# Fitting a nanobody to an arylesterase surface

A surface that mixes hydrocarbon with charge poses a chemical problem: a binder must cover the greasy side chains without stranding charged groups away from water. Our site, on an arylesterase from Pseudomonadota, is such a surface, with nonpolar residues and arginines spread over helices and loops. The binder is a nanobody, with recognition loops CDR1, CDR2 and CDR3. Every structure and outcome here is computed, and none is measured.

Target sequence: MFLKTSDAELLVTSYGDSPRTIVAHGGWVGSGELWAAPFERLSQSWRTVTYDHRGTGATRHSAPAITFDLLVGDLFRVLDALNIDTCVLAAESMGAMVALEAALRHPERFTGLVIVGGRYSGARTPARDRLVAGCRADFRATMEAFVNACTPEADCEAERAWGKLIVNRSNAVEAVQLMECVDGVDLESRLASITLPTLVLHGRQDVIAPLASSERLVELVAGSKLVVAEDAGHVPTVTRPNWVASEINAFFATPA

Starting nanobody: DVQLVESGGGVVQPGGSLRLSCVASGYLSDLLIVGWYRQAPGKEREKVAHIYFFGDLDYADSAKGRFTISRDESKNTVYLQMNSLRPEDTAAYYCRALTFLSFRTYWGQGTLVTVSS

Co-folded model of the target and the binder:
């Protein structure tokens, strides 16, 4: 369905009818489709919700620029429109910054967190600036190179091709705005105040975000758990969906 | 088309320091990962330290607290500062780069570090 707000039409996809709800945020230019495969598996025992954030997938908006506050605000607009009082919140990569900020602002809306290959800082680097420049110069080539980097797994040609379709639904202008909107965001000093049950998933072969970043997150968030897939890269939601679904179910298991 | 040339290896006493340099012939900013590996005689090549695309640093357990990786974009150079060296750090040290656009791995020729009393 499309959820209409004052300045956006958000594509929202929901399956399952469990009283337990899990909601996912995509990554940089990765729409809710990043979560389609693991959430198909989870829909047997969860109410699953994904949505395309501004600049991704089928979502349309009229804001003059994508801002971090708009991304965080849209998450709550989705929760409110679907009458979700509390949920587990999942996010991938740069979407982790949105999810963590949401949990810091309104911890009462969440019963747990799932972070996959997360980024926690908007510090600018020369490499980040060249990624932005690449998007402006040749968006498609830059996105295909980025997906190749996200998916180093030898056995994932179909998943890699799917990832390329996902990111190419975005465009140079909005991809740049999405990267720029987290410039200067720094969550590290505030993460210790999170007391939510937190599952952190990371691929050992991730060449975008190092495992050390997830190790740091679990040092700061009391009661969190890190699980590493030895044979996965940056986007195990796409390349290892059975593993992702299984780890989520195990971590949030209800006693028999 | 990235060429990597290491330098700065040599013989040093235990507890000493060395700084390794890796000069790249291509753009450092085109790299997903750049870093250092080492291979001791009779052992497999192992990671020492990486710099990731967004600037995050990653160290092997054996390097933490003693070694520091850094880069100077203006010189197309990656450094490994090695302090408190031990005999078990004796190895050939290799620079490695993984490029962003072509997704290819490049290795330098290696520089020898010997730690002996």

Numbering runs sequentially along each chain, following no antibody scheme. Each trial makes substitutions in the best binder so far, called the template.

## 1. Leu32 to Met and Phe54 to Tyr

We change Leu32 to Met in CDR1 and Phe54 to Tyr in CDR2. The starting design has no reliable placement on the target, so the old contacts are unknown. The predicted verdict is an impaired binder. The variant cannot be placed either, and we cannot say whether the flexible methionine or the added hydroxyl is responsible.

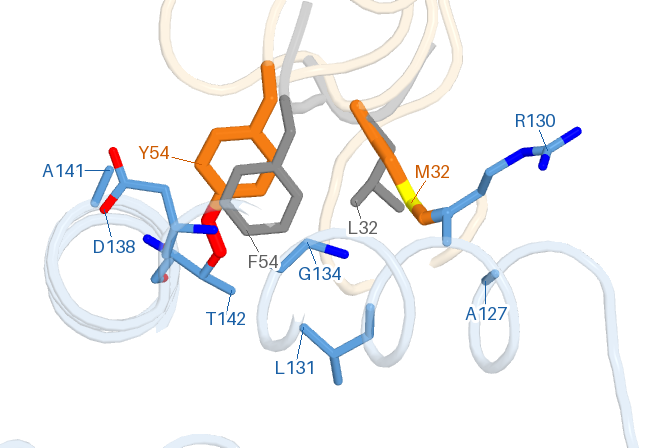
Leu32 to Met and Phe54 to Tyr, overlaid near target Ala127, Arg130 and Leu131, with old side chains gray, new ones orange and target residues blue. Dashes in these pictures mark polar contacts in a single prediction; the text goes by what most predictions agree on, which may be fewer bonds.

## 2. Tyr52 to Trp and Phe54 to Tyr

Tyr52 to Trp and Phe54 to Tyr enlarge two CDR2 aromatics whose partners are unknown. Checked in silico, the pair looks like a downgrade. No dependable pose emerges to explain why.

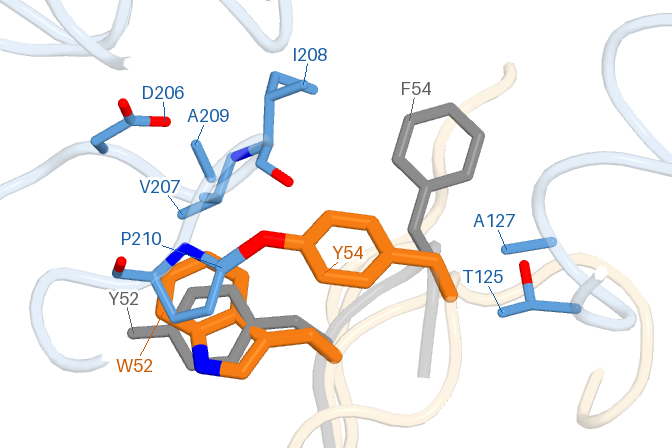
Tyr52 to Trp and Phe54 to Tyr, with target Thr125, Val207, Ile208 and Pro210.

## 3. Ser29 to Ala

Ser29 to Ala removes a CDR1 hydroxyl with no assigned contacts. Predicted binding comes out about equal to the template's, and we keep the serine. With both poses uncertain, this says little about its role in a settled interface.

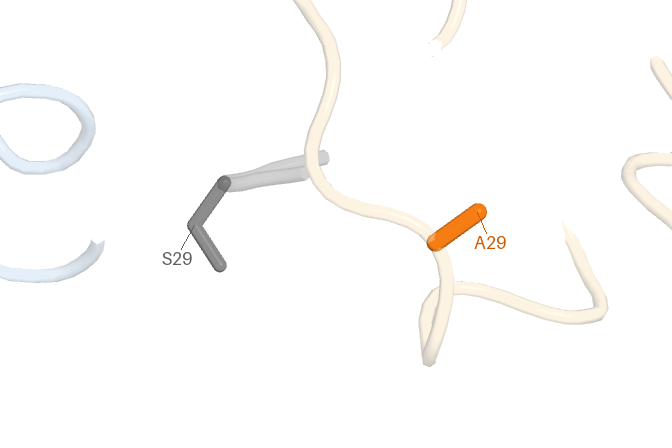
Ser29 to Ala in overlay, with no target residue near enough to draw.

## 4. Gly55 to Pro and Phe103 to Tyr

Still without known contacts, we change Gly55 to Pro in CDR2 and Phe103 to Tyr in CDR3. Carrying both, the binder is expected to attach less firmly. Its placement remains unclear. Proline may forbid a backbone shape that glycine allows, but the tyrosine could equally be at fault.

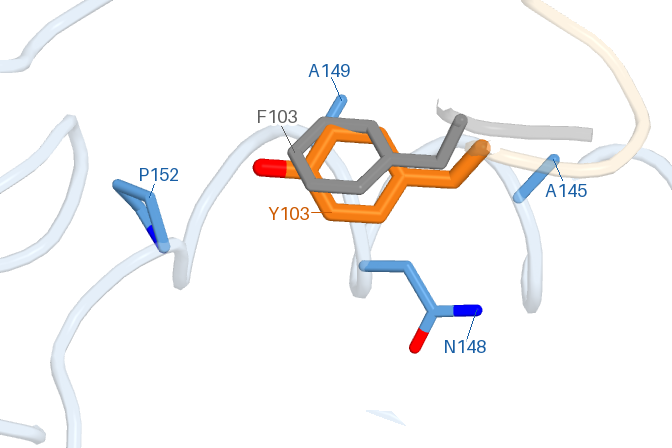
Phe103 to Tyr, with target Ala145, Asn148, Ala149 and Pro152.

## 5. Leu31 to Phe and Leu57 to Ile

Leu31 to Phe in CDR1 and Leu57 to Ile in CDR2 replace leucines with no established partners. Against the template, they are predicted to make a far better binder, and both are carried forward.

The model now settles on a pose, yet Phe31 makes no consistent target contact and Ile57 only grazes target Ala212. Direct contacts do not explain the gain. The new ring or the branch beside the backbone may help shape the loops, though neither can be credited alone.

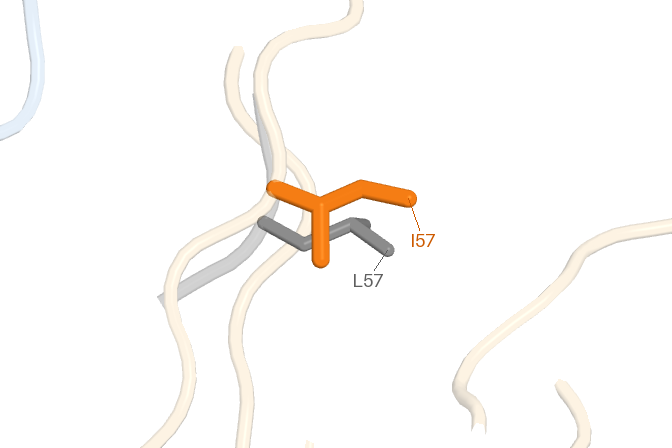
Leu57 to Ile, with no target residue in drawing range.

## 6. Tyr52 to Val and Leu98 to Arg

Binder Tyr52 rests against target Val207, Ala209 and Pro210, and Leu98 in CDR3 also meets Val207. We change Tyr52 to Val and Leu98 to Arg. The computed verdict is a severely impaired binder, with no reliable pose. Removing a broad ring and bringing a charge to a nonpolar patch are both plausible causes.

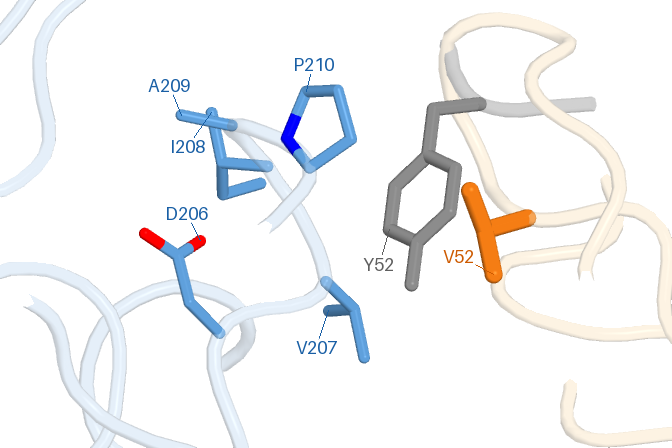
Tyr52 to Val, with the target stretch from Asp206 to Pro210.

## 7. Thr99 to Ser

Thr99 to Ser removes a methyl group from a CDR3 residue with no lasting target contact. In silico it looks like an upgrade, and Ser99 joins the template. The serine does not engage the target either, while binder Asp58 loses its packing against target Ala212. These contacts leave the gain unexplained; an effect on loop shape is possible.

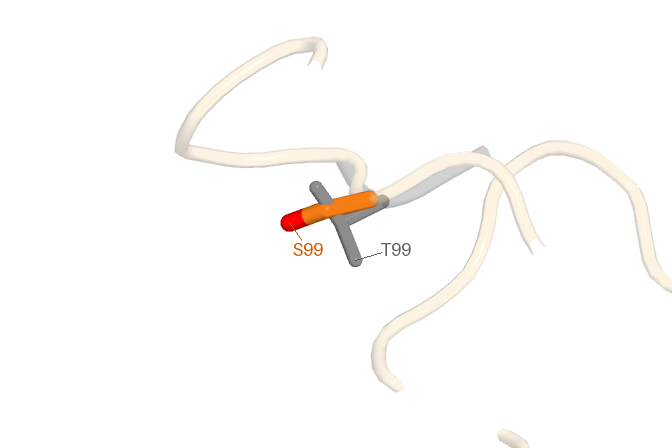
Thr99 to Ser, with no target residue close enough to show.

## 8. Ser102 to Thr and Thr105 to Asp

Ser102 to Thr and Thr105 to Asp alter CDR3 positions that have no steady hold on the target. Modelled binding comes out about level with the template's, so neither is kept. The new residues also lack target partners, which may be why an extra methyl and a negative charge are tolerated together.

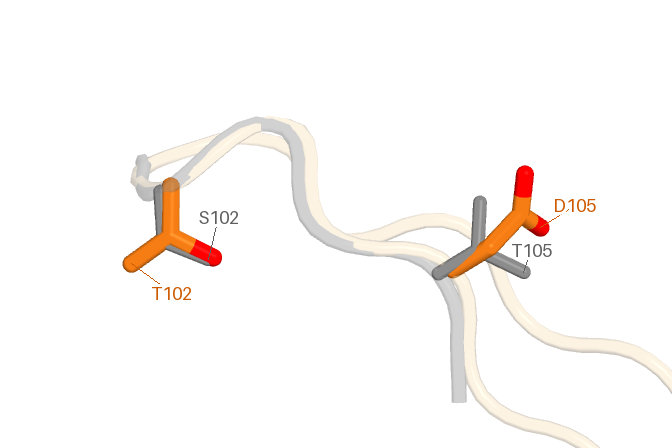
Ser102 to Thr and Thr105 to Asp, with no target residue near enough to draw.

## 9. Phe100 to Thr

Phe100 to Thr removes a CDR3 ring that nestles against target Leu131, Thr142, Ala145 and Phe146, all in helices. The binder is expected to attach far less firmly, and it can no longer be placed with confidence. A small, polar side chain probably cannot cover this largely hydrophobic patch.

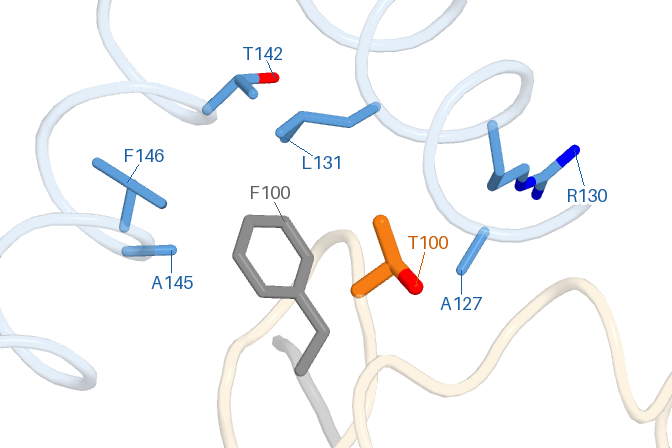
Phe100 to Thr, with target Leu131, Thr142, Ala145 and Phe146.

## 10. Tyr52 to Lys and Gly55 to Asn

In the current template, Tyr52 lies against target Val207 and Pro210, while Gly55 brushes target Thr125. Changing Tyr52 to Lys and Gly55 to Asn is predicted to leave a far poorer binder, with no settled pose. Lysine may be a poor substitute for a flat ring on nonpolar surface, and asparagine may crowd the loop.

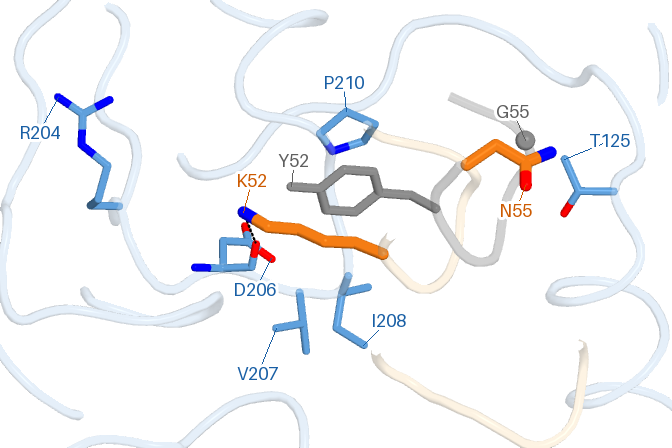
Tyr52 to Lys and Gly55 to Asn, with target Thr125, Val207 and Pro210.

## 11. Phe100 to Val

Phe100 to Val offers a smaller hydrocarbon to the ring's target partners, Leu131, Thr142, Ala145 and Phe146. The predicted verdict is a greatly impaired binder.

Val100 keeps no stable contact. Binder Leu32 also loses target Ala149, and binder Phe54 loses target Leu131 and Ile208, although binder Phe53 gains packing against target Arg128. Hydrophobicity alone seems insufficient: the ring's reach may help seat the other loops.

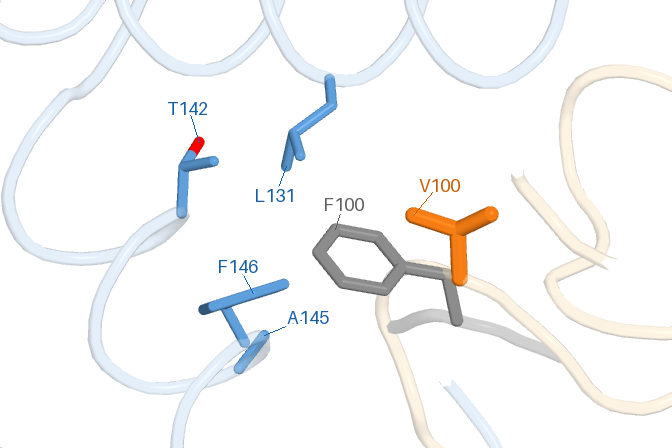
Phe100 to Val, with target Leu131, Thr142, Ala145 and Phe146.

## 12. Tyr52 to Ser and Gly55 to Ser

Tyr52 to Ser removes the ring covering target Val207 and Pro210, and Gly55 to Ser adds a side chain near target Thr125. Checked computationally, this looks like a major downgrade, and the pose becomes uncertain. Lost nonpolar packing would fit trials 6 and 10, although each likewise includes a second substitution.

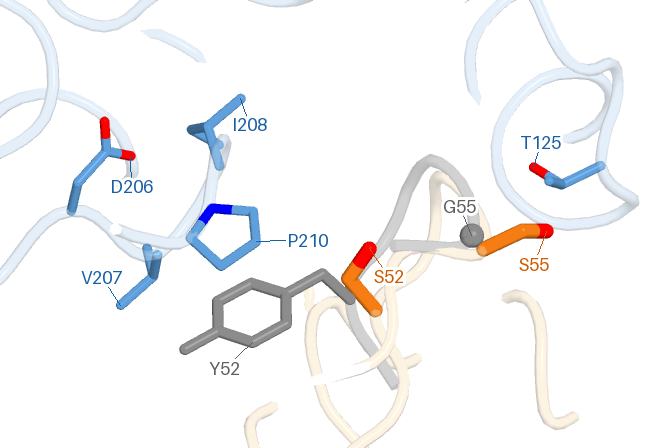
Tyr52 to Ser and Gly55 to Ser, overlaid near target Thr125, Val207 and Pro210.

## 13. Phe100 to Trp

Phe100 to Trp enlarges the aromatic that meets target Leu131, Thr142, Ala145 and Phe146. Predicted binding comes out far weaker than the template's. Trp100 retains Leu131 and Thr142 but loses Ala145 and Phe146. Taken with threonine and valine, this suggests that the patch selects for phenylalanine's particular size and shape.

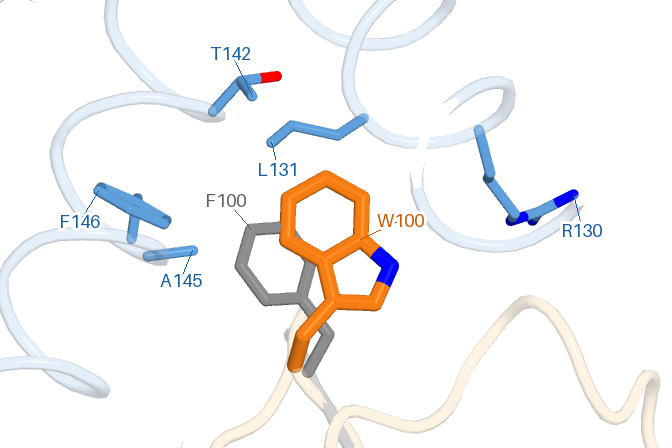
Phe100 to Trp, with target Leu131, Thr142, Ala145 and Phe146.

## 14. Ser29 to Asp

Ser29 to Asp adds a negative charge where the serine now sits against target Pro126, Ala127 and Arg130. Carrying it, the binder is expected to attach much less firmly.

Asp29 holds no steady contact, even with the arginine. Binder Glu73 forms a salt bridge with target Arg130 instead, but binder Arg71 brings a like charge close to that residue, and binder Phe53 loses its backbone hydrogen bond to target Thr125. Since alanine is tolerated in trial 3, albeit in an earlier template, the position probably suits a small, uncharged residue.

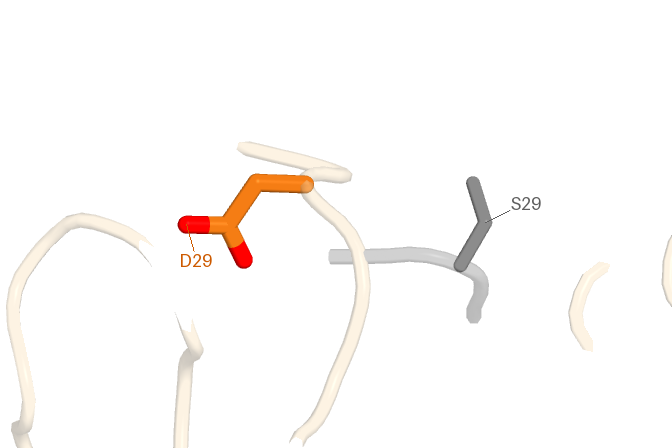
Ser29 to Asp in overlay, with no target residue drawn.

## 15. Tyr52 to Ser and Phe54 to Trp

Binder Tyr52 covers target Val207 and Pro210, while binder Phe54 lies among target Arg119, Arg128, Leu131, Met179 and Ile208. Tyr52 to Ser with Phe54 to Trp is predicted to give a much poorer binder, lacking a trustworthy pose. Tryptophan may overfill its space, but losing the tyrosine could be enough by itself.

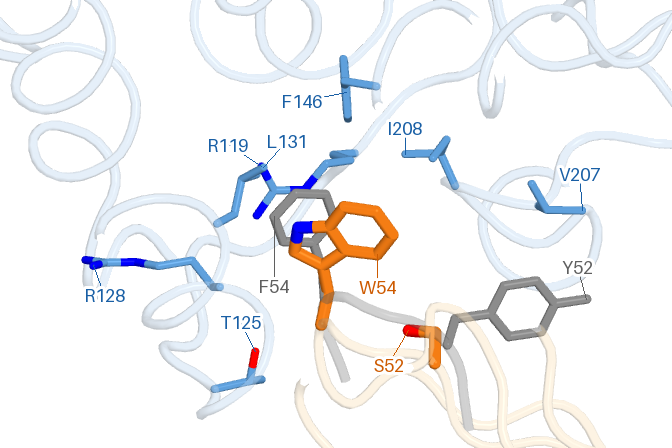
Tyr52 to Ser and Phe54 to Trp, overlaid near target Arg119, Arg128, Leu131, Val207 and Ile208.

## 16. Leu32 to Phe and Phe54 to Tyr

Leu32 to Phe enlarges the residue touching target Ala149, and Phe54 to Tyr adds a hydroxyl to the ring beside target Leu131, Met179 and Ile208. The modelled verdict is a badly impaired binder, whose placement is unresolved. Crowding at position 32 or burial of an unpaired hydroxyl at 54 could account for it.

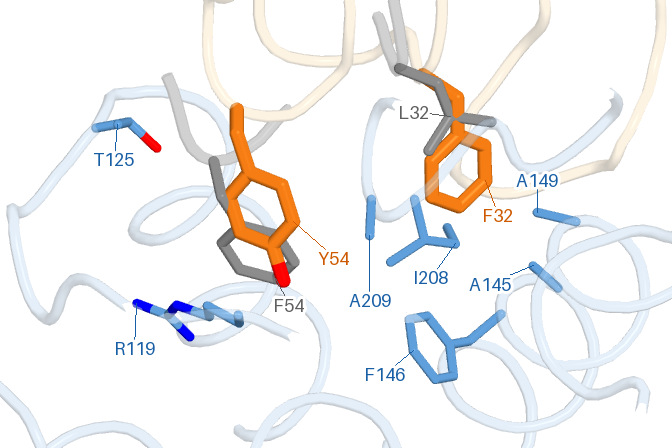
Leu32 to Phe and Phe54 to Tyr, with target Arg119, Phe146, Ala149 and Ile208.

## 17. Phe103 to Gly and Thr105 to Asp

Phe103 to Gly removes a CDR3 ring lying against target Ala149 and Pro152, and Thr105 to Asp changes a residue with no regular target partner. In silico the pair looks like an upgrade, and both substitutions are kept.

Neither new residue contacts the target consistently, so contacts do not explain the gain. Glycine may let CDR3 relax into a more favorable shape. Asp105 also appears in the neutral trial 8, but with a different companion, so neither substitution is isolated.

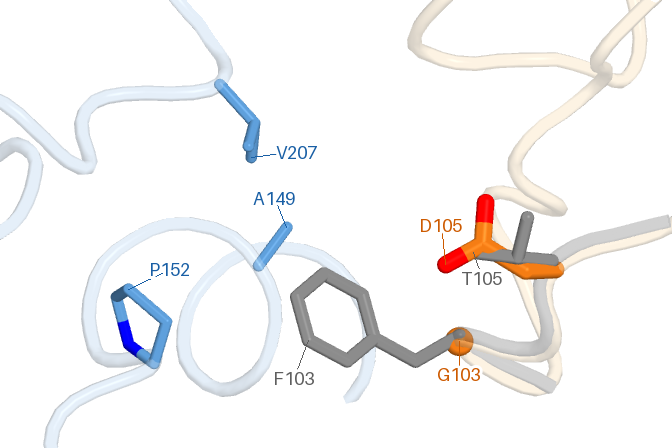
Phe103 to Gly and Thr105 to Asp, with target Ala149, Pro152 and Val207.

## The resulting design

The best design carries Leu31 to Phe, Leu57 to Ile, Thr99 to Ser, Phe103 to Gly and Thr105 to Asp. It is predicted to bind far better than the starting nanobody, and its interface is modelled with moderate confidence.

Final sequence: DVQLVESGGGVVQPGGSLRLSCVASGYLSDFLIVGWYRQAPGKEREKVAHIYFFGDIDYADSAKGRFTISRDESKNTVYLQMNSLRPEDTAAYYCRALSFLSGRDYWGQGTLVTVSS

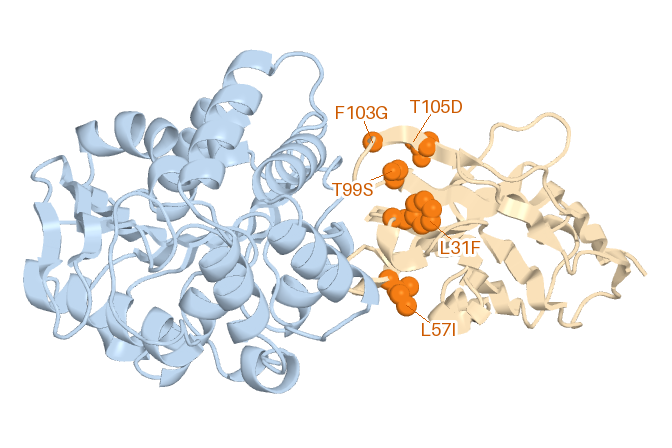
The whole final complex, with the target pale blue, the binder pale orange and side chains that differ from the start as orange spheres.

## What this target wants from a binder

The predictions favor an aromatic core of well-fitted rings. Binder Phe100 covers target Leu131, Thr142, Ala145 and Phe146, and both smaller and larger replacements fare much worse. Binder Phe54 sits among target Arg119, Arg128, Leu131, Met179 and Ile208, while binder Tyr52 covers target Val207 and Pro210. Every variant changing either of these two rings scores as a poorer binder, although neither is changed alone. Binder Phe53 packs against target Ala127 and Leu131 and makes a backbone hydrogen bond to Thr125.

Around that core, the model places aliphatic side chains on nonpolar surface: binder Ile33 and Leu98 on target Val207, and binder Leu32 on target Ala149. Target Arg130 takes a hydrogen bond from the binder's small Ser29 and a salt bridge from its Asp30. Binder Asp56 and framework Glu73 rest against target Pro210 and Pro126, respectively.

The predictions therefore favor keeping these rings and a small, neutral residue at position 29. They argue against resizing Phe100, or adding an acid merely because an arginine is near. The computed gains come from new residues that touch the target little or not at all, which suggests preserving the contact core and varying the loop positions around it.